Q: The target is antitoxin RelF from Mycobacterium tuberculosis: MRILPISTIKGKLNEFVDAVSSTQDQITITKNGAPAAVLVGADEWESLQETLYWLAQPGIRESIAEADADIASGRTYGEDEIRAEFGVPRRPH

The starting antibody Fv, numbered sequentially along each chain, is: VH: QITLKESGPTLVKPTQTLTLTCTFSGFALTASYDFISWIRQPPGKALEWLASINGGDKKVYNPSLKSRLTVTKDTSKNQVVLTMTNMDPVDTATYYCARLYAMLLRYWGQGTLVTVSS VL: DIQMTQSPSSLSTSVGDRVTITCRASQDISIALAWYQQKPGKAPKLLIYDASSLYSGVASRFSGSGSGTDFTFTISSLQPEDVATYFCQQTLDLVLTFGQGTKLEIK

Folding the sequences together gives this model.
């Protein structure tokens, strides 16, 4: 993770884009000493959006806790049973 | 009003572990570009950075001291804790905590003098 | 690590004089450099960021210049309250490094 003035990035934008794309590092861009923007790799961005999508699903955390308790007690579920119970929607793509 | 204050022992014996607490107010440590940094200054000498911790729990250590340092935080108390092991008389210094906001040390505590002596 | 070398280590001059302090980085740091003032017994105070930008509330007699590896801090007309130690910090890398400091005194 790096925090850089915009003037430092401006002349080397290709280099910084390559860096965030290849290393999953993020760059906070400052203007006049204030944080203004974040440069993040496209794959890292998509991965974060997918995680937020799953965390926003109703009941998913409660169902995980219930499944963990069932495993500890020797109960298990099949794949179809889990899908039916959670009602997990597919992402539009 | 943003303030920071260092607390902990002022006298430590050689080989002991130093634990210092930075208590801050006027902001919450939440952003990735917002760090609490520990910096020390031996009497009459240059500043030496020790460690930093950000709102996302990223920790950065001075490579020459990394094996002796631990930095942690308690966000519910607005506190950051520095632990430094195996203290030696050469570690006698004023220890500061400071807010490193967007790479700039904008607010500093008053500092606490830690003397390491038999 | 980015090493910061500052000169001179001390300086004694008169009220009203122009003061120049230099800082050199061991590698290209673009404009990622800050200057601080530290009065005896006090914590440091930020004066300049991004090599030449004046921090809020700082007197206009303070200025900075440079980019890359060579940087200059200037007090255009020394005032009695400017007696302090001044030092630079590279702001490029999270491994923070400082210049050794310049102790400024009045003759």
């Amino acid at each position: 993770m790096r925090i850089l003035p915009i003037s430092t990035i401006k002349g080397k934008l290709n280099e910084f884009v390559d860096a965030v794309s290849s290393t999953q590092d993020q760059i906070t861009i400052t203007k006049n000493g204030a944080p203004a923007a974040v440069l993040v790799g496209a794959d890292e961005w998509e991965s974060l959006q997918e995680t937020l999508y799953w965390l926003a699903q109703p009941g998913i955390r409660e169902s995980i806790a219930e499944a963990d308790a069932d495993i500890a007690s020797g109960r298990t579920y099949g794949e179809d049973e889990i899908r039916a119970e959670f009602g997990v929607p597919r992402r539009p793509h | 009003q943003i303030t920071l204050k260092e607390s902990g022992p002022t006298l430590v014996k050689p080989t002991q572990t130093l634990t210092l607490t930075c208590t801050f107010s006027g902001f919450a440590l939440t952003a990735s570009y917002d760090f609490i940094s520990w910096i020390r200054q031996p009497p009459g000498k240059a500043l030496e950075w020790l460690a930093s911790i950000n709102g996302g729990d990223k920790k950065v250590y001075n490579p020459s001291l990394k094996s002796r340092l631990t930095v942690t935080k308690d966000t519910s108390k607005n506190q950051v804790v520095l632990t430094m092991t195996n203290m030696d008389p050469v570690d006698t210094a004023t220890y500061y905590c400071a807010r490193l906001y967007a790479m700039l040390l904008r607010y500093w505590g008053q500092g606490t003098l830690v003397t390491v002596s038999s | 690590d980015i090493q910061m070398t500052q000169s001179p280590s001390s300086l004694s001059t008169s009220v009203g004089d122009r003061v120049t302090i230099t800082c050199r980085a061991s590698q290209d740091i673009s404009i990622a450099l800050a200057w601080y003032q530290q009065k005896p017994g006090k914590a440091p105070k930020l004066l300049i960021y991004d090599a030449s930008s004046l921090y809020s509330g700082v007197a206009s007699r303070f200025s900075g210049s440079g980019s890359g590896t060579d940087f200059t801090f200037t007090i255009s007309s020394l005032q009695p309250e400017d007696v302090a130690t001044y030092f630079c910090q590279q702001t490029l890398d999270l491994v923070l490094t400082f210049g050794q400091g310049t102790k400024l005194e009045i003759k």

A: All structures and outcomes here are computed predictions, untested by experiment.

Q: What comes of F to M at heavy position 35, with D to W at light position 50 and L to W at light position 94?

A: Heavy F35 rests against target M1, which light L94 grazes, and light D50 meets target P5. Predicted binding is far weaker, so the starting design remains the incumbent. No reliable pose emerges. The tryptophans may crowd the interface, but no single mutation can be blamed.

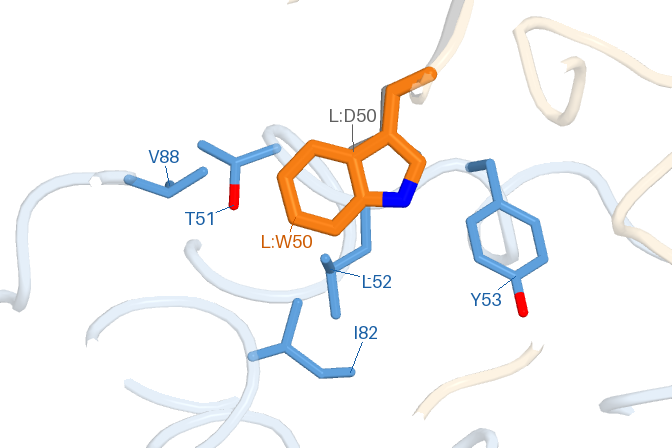
Light D to W at position 50, old binder overlaid on the new pose, with the old side chain gray, the new orange, and target T51, L52, Y53, I82 and V88 blue. Each close-up shows one of several predicted models, with close polar atoms joined by dashes; a bond that most other predictions lack is treated as absent in the text.

Q: And I to N at light position 31?

A: Light I31 lies against target P5. Predicted affinity is essentially unchanged, and the incumbent stays. The asparagine hydrogen-bonds to target S7 and T8, and light A32 reaches target P5, while heavy F35 leaves target M1. Gains and losses may cancel.

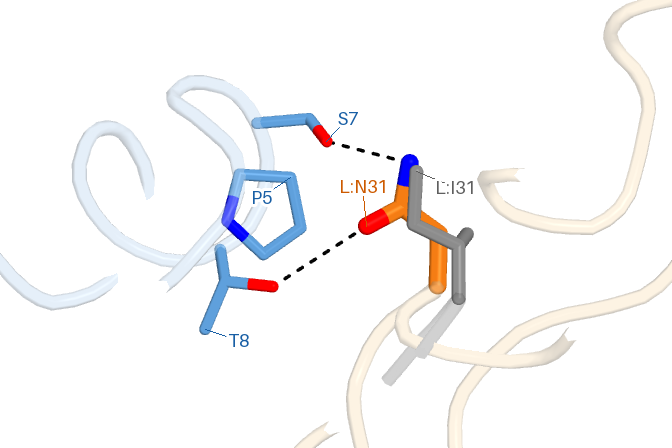
Light I to N at position 31, with target P5, S7 and T8.

Q: What about A to V at light position 32?

A: The alanine has no lasting target contact. Predicted binding is stronger, making this design the incumbent. Valine reaches target P5, probably because its branched, nonpolar side chain fills space beside the proline ring.

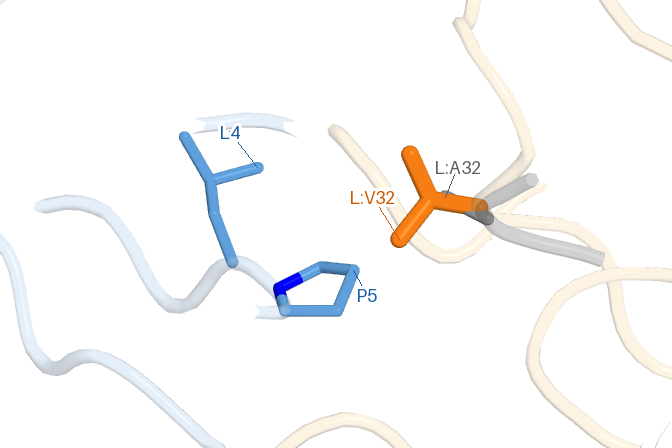
Light A to V at position 32, with target L4 and P5.

Q: How does S to D at light position 30 fare?

A: The serine sits against target T8 and hydrogen-bonds to it. Predicted affinity rises, and the mutation is kept. Aspartate makes the same contacts, so they don't explain the gain, though a carboxylate may accept the hydrogen bond more strongly.

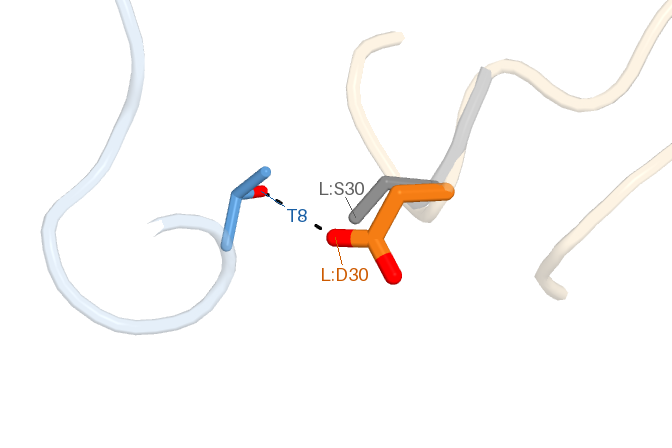
Light S to D at position 30, with target T8.

Q: What of heavy A to S at position 28 and Y to W at position 33, plus light A to S at position 51?

A: Neither alanine steadily touches the target, while heavy Y33 covers target I3, T28 and P35. The combination is predicted to boost binding slightly, and all three carry forward. The serines make no stable contact. Tryptophan may cover the same patch more fully, though this design doesn't isolate it.

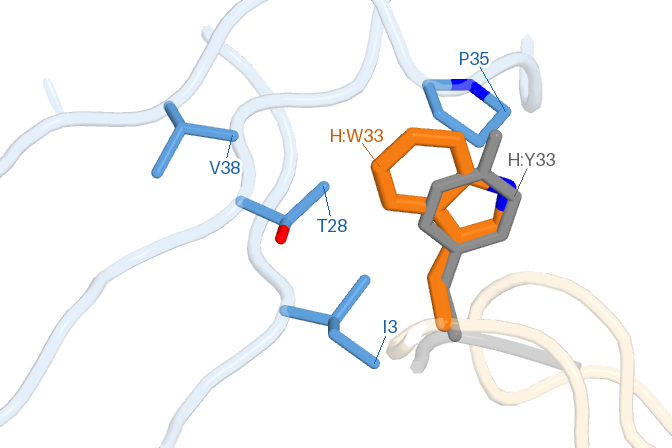
Heavy Y to W at position 33, with target I3, T28, P35 and V38.

Q: And heavy S to P at position 32 and W to Y at position 33, with light V to A at position 32?

A: Heavy S32 skims target M1 and T28, heavy W33 covers target I3, T28 and P35, and light V32 meets target P5. Predicted affinity falls sharply, so the incumbent holds. Proline contacts target M1, tyrosine keeps the patch, and light L92 gains target L4, but alanine loses target P5. Undoing the helpful valine probably contributes.

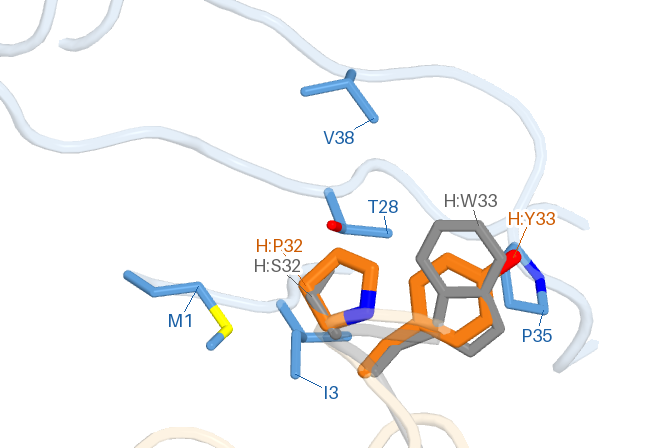
Heavy W to Y at position 33 and S to P at position 32, with target M1, I3, T28, P35 and V38.

Q: What happens with heavy F to N at position 35, plus light I to L at position 31 and Y to H at position 49?

A: Heavy F35 brushes target M1 and I3, and light I31 meets target P5. Light Y49, in the framework, lies against target N32 and G33 and hydrogen-bonds to the N32 backbone. Predicted binding is much weaker, and the design is dropped. Histidine retains only packing against target N32, leucine merely grazes the target, and asparagine disengages. Heavy W33 and K58 also lose target T28 and M1, respectively, suggesting a general loosening.

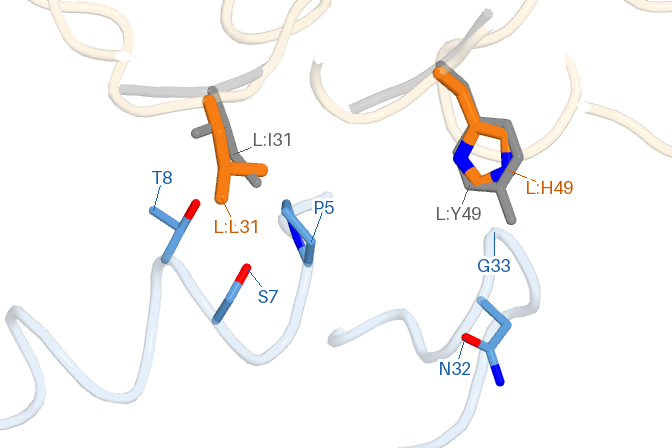
Light Y to H at position 49 and I to L at position 31, with target P5, S7, T8, N32 and G33.

Q: How about heavy Y to I at position 101, with light I to G at position 31 and T to S at position 91?

A: Heavy Y101 leans on target P35 and light I31 on target P5, while light T91 skims target I3. This set is expected to reduce affinity greatly and is discarded. None of the replacements holds contact, heavy W33 loses target I3 and T28, and heavy K58 loses target M1. Light D28 and D30 gain salt bridges to target K12 and R2, respectively, and light D30 adds a backbone hydrogen bond with target T8. These apparently cannot replace the packing.

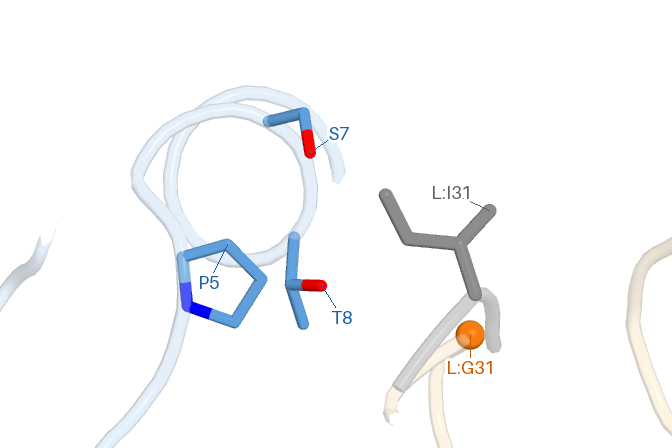
Light I to G at position 31, with target P5, S7 and T8.

Q: And Y to I at heavy position 101 alone?

A: The tyrosine rests on target P35. Predicted affinity falls, so tyrosine stays. Isoleucine makes no lasting contact, probably lacking the reach and flat face that suit an aromatic ring to proline.

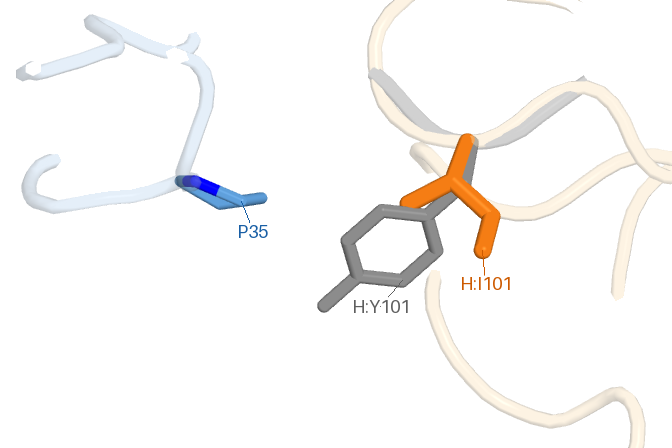
Heavy Y to I at position 101, with target P35.

Q: What about heavy G to N at position 56 and Y to F at position 101, with light D to S at position 30?

A: Heavy G56 has no stable contact, heavy Y101 meets target P35, and light D30 hydrogen-bonds to target T8. Together the mutations are predicted to diminish binding, and none is kept. The contacts are unchanged and offer no explanation, but giving up the helpful aspartate plausibly contributes.

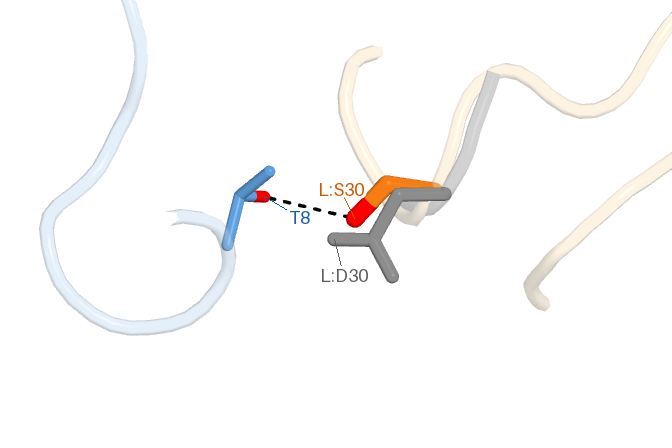
Light D to S at position 30, with target T8.

Q: What if the heavy chain takes Y to F at position 101, A to R at position 102 and R to T at position 106?

A: In this CDR-H3 loop, Y101 and A102 touch target P35, and R106 hydrogen-bonds to the backbone of target G33. Predicted affinity falls steeply, leaving the incumbent in place. Without a trustworthy pose, crowding by the new arginine and a lost hydrogen bond are only guesses.

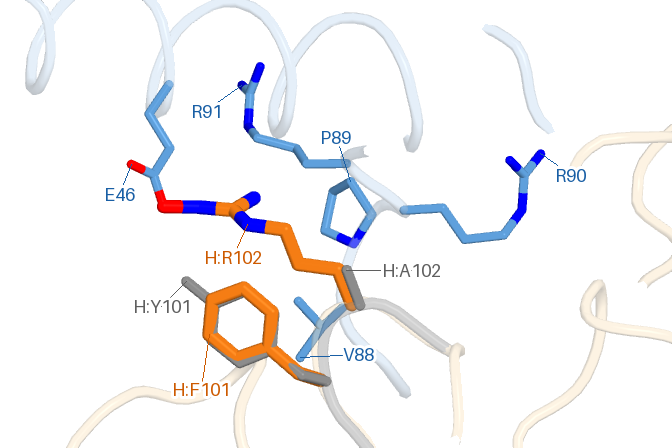
Heavy A to R at position 102 and Y to F at position 101, old binder overlaid on the new pose, with target E46, V88, P89, R90 and R91.

Q: And K to R at heavy position 58?

A: The lysine lies along target M1. Predicted binding is about the same, and lysine stays. Arginine keeps that contact, suggesting either long side chain serves.

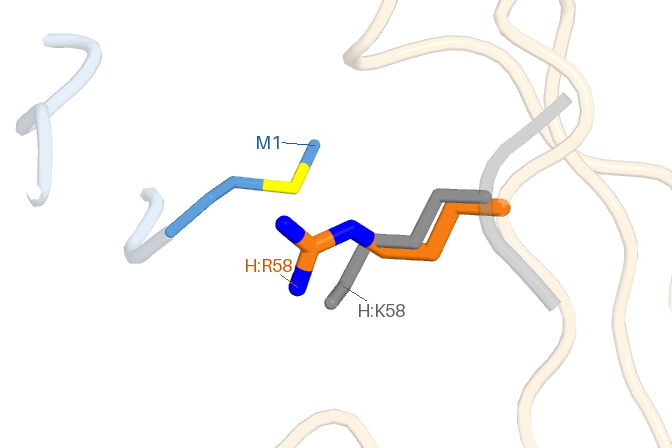
Heavy K to R at position 58, with target M1.

Q: How does W to E at heavy position 33 fare?

A: The tryptophan spans target I3, T28 and P35. The mutation is expected to reduce affinity and is dropped. Glutamate loses target T28, while heavy S28 reaches target H93 and heavy T30 reaches target P92 and H93. A charged group probably suits this largely nonpolar patch less than either aromatic ring.

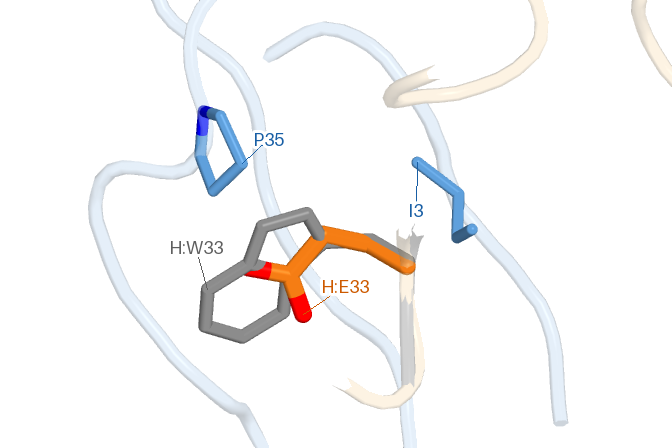
Heavy W to E at position 33, old binder overlaid on the new pose, with target I3 and P35.

Q: What of heavy S to P at position 32 and L to F at position 105, with light V to A at position 32?

A: Heavy S32 grazes target M1 and T28, heavy L105 has no lasting contact, and light V32 meets target P5. Predicted binding is weaker, so the incumbent stands. Proline settles against target M1 as heavy K58 leaves it, and phenylalanine adds no contact. Alanine again loses target P5, a likely part of the cost.

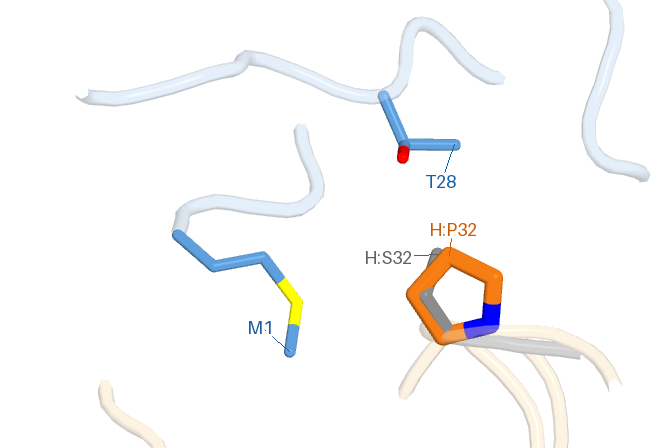
Heavy S to P at position 32, with target M1 and T28.

Q: And N to I at heavy position 54?

A: The asparagine just brushes target M1. Predicted affinity falls, and asparagine stays. Isoleucine packs more closely on that methionine, so the contacts don't explain the loss.

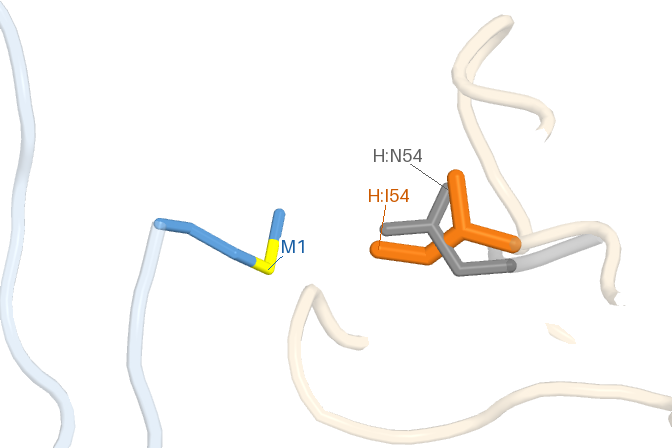
Heavy N to I at position 54, with target M1.

Q: Which design comes out best?

A: The one carrying heavy S28 and W33 with light D30, V32 and S51. Its predicted binding is far stronger than the starting design's, with moderate confidence in the modelled interface: VH: QITLKESGPTLVKPTQTLTLTCTFSGFSLTASWDFISWIRQPPGKALEWLASINGGDKKVYNPSLKSRLTVTKDTSKNQVVLTMTNMDPVDTATYYCARLYAMLLRYWGQGTLVTVSS VL: DIQMTQSPSSLSTSVGDRVTITCRASQDIDIVLAWYQQKPGKAPKLLIYDSSSLYSGVASRFSGSGSGTDFTFTISSLQPEDVATYFCQQTLDLVLTFGQGTKLEIK

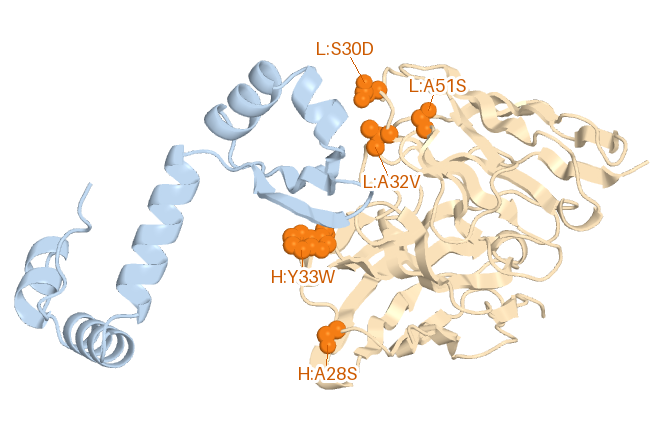
The final complex, target pale blue and binder pale orange, with mutated side chains as orange spheres.

Q: What does this target want from a binder?

A: The predictions favor nonpolar packing around target I3, P5 and P35. That means aromatics at heavy 33 and 101, supported by heavy A102 and M103, and valine at light 32, joining light I31 and D50 against target P5.

Around this core, they favor aspartate at light 30 for target T8, and keeping light Y49 and heavy R106 for hydrogen bonds to the backbone of target N32 and G33. Lysine or arginine at heavy 58 suits target M1, which light L94 also touches.

They disfavor glutamate at heavy 33 and isoleucine at heavy 54 or 101. Bulky replacements at light 50, light 94 and heavy 102 are suspect, though seen only in combinations. Extra contacts alone don't ensure higher predicted affinity, especially when core packing is lost.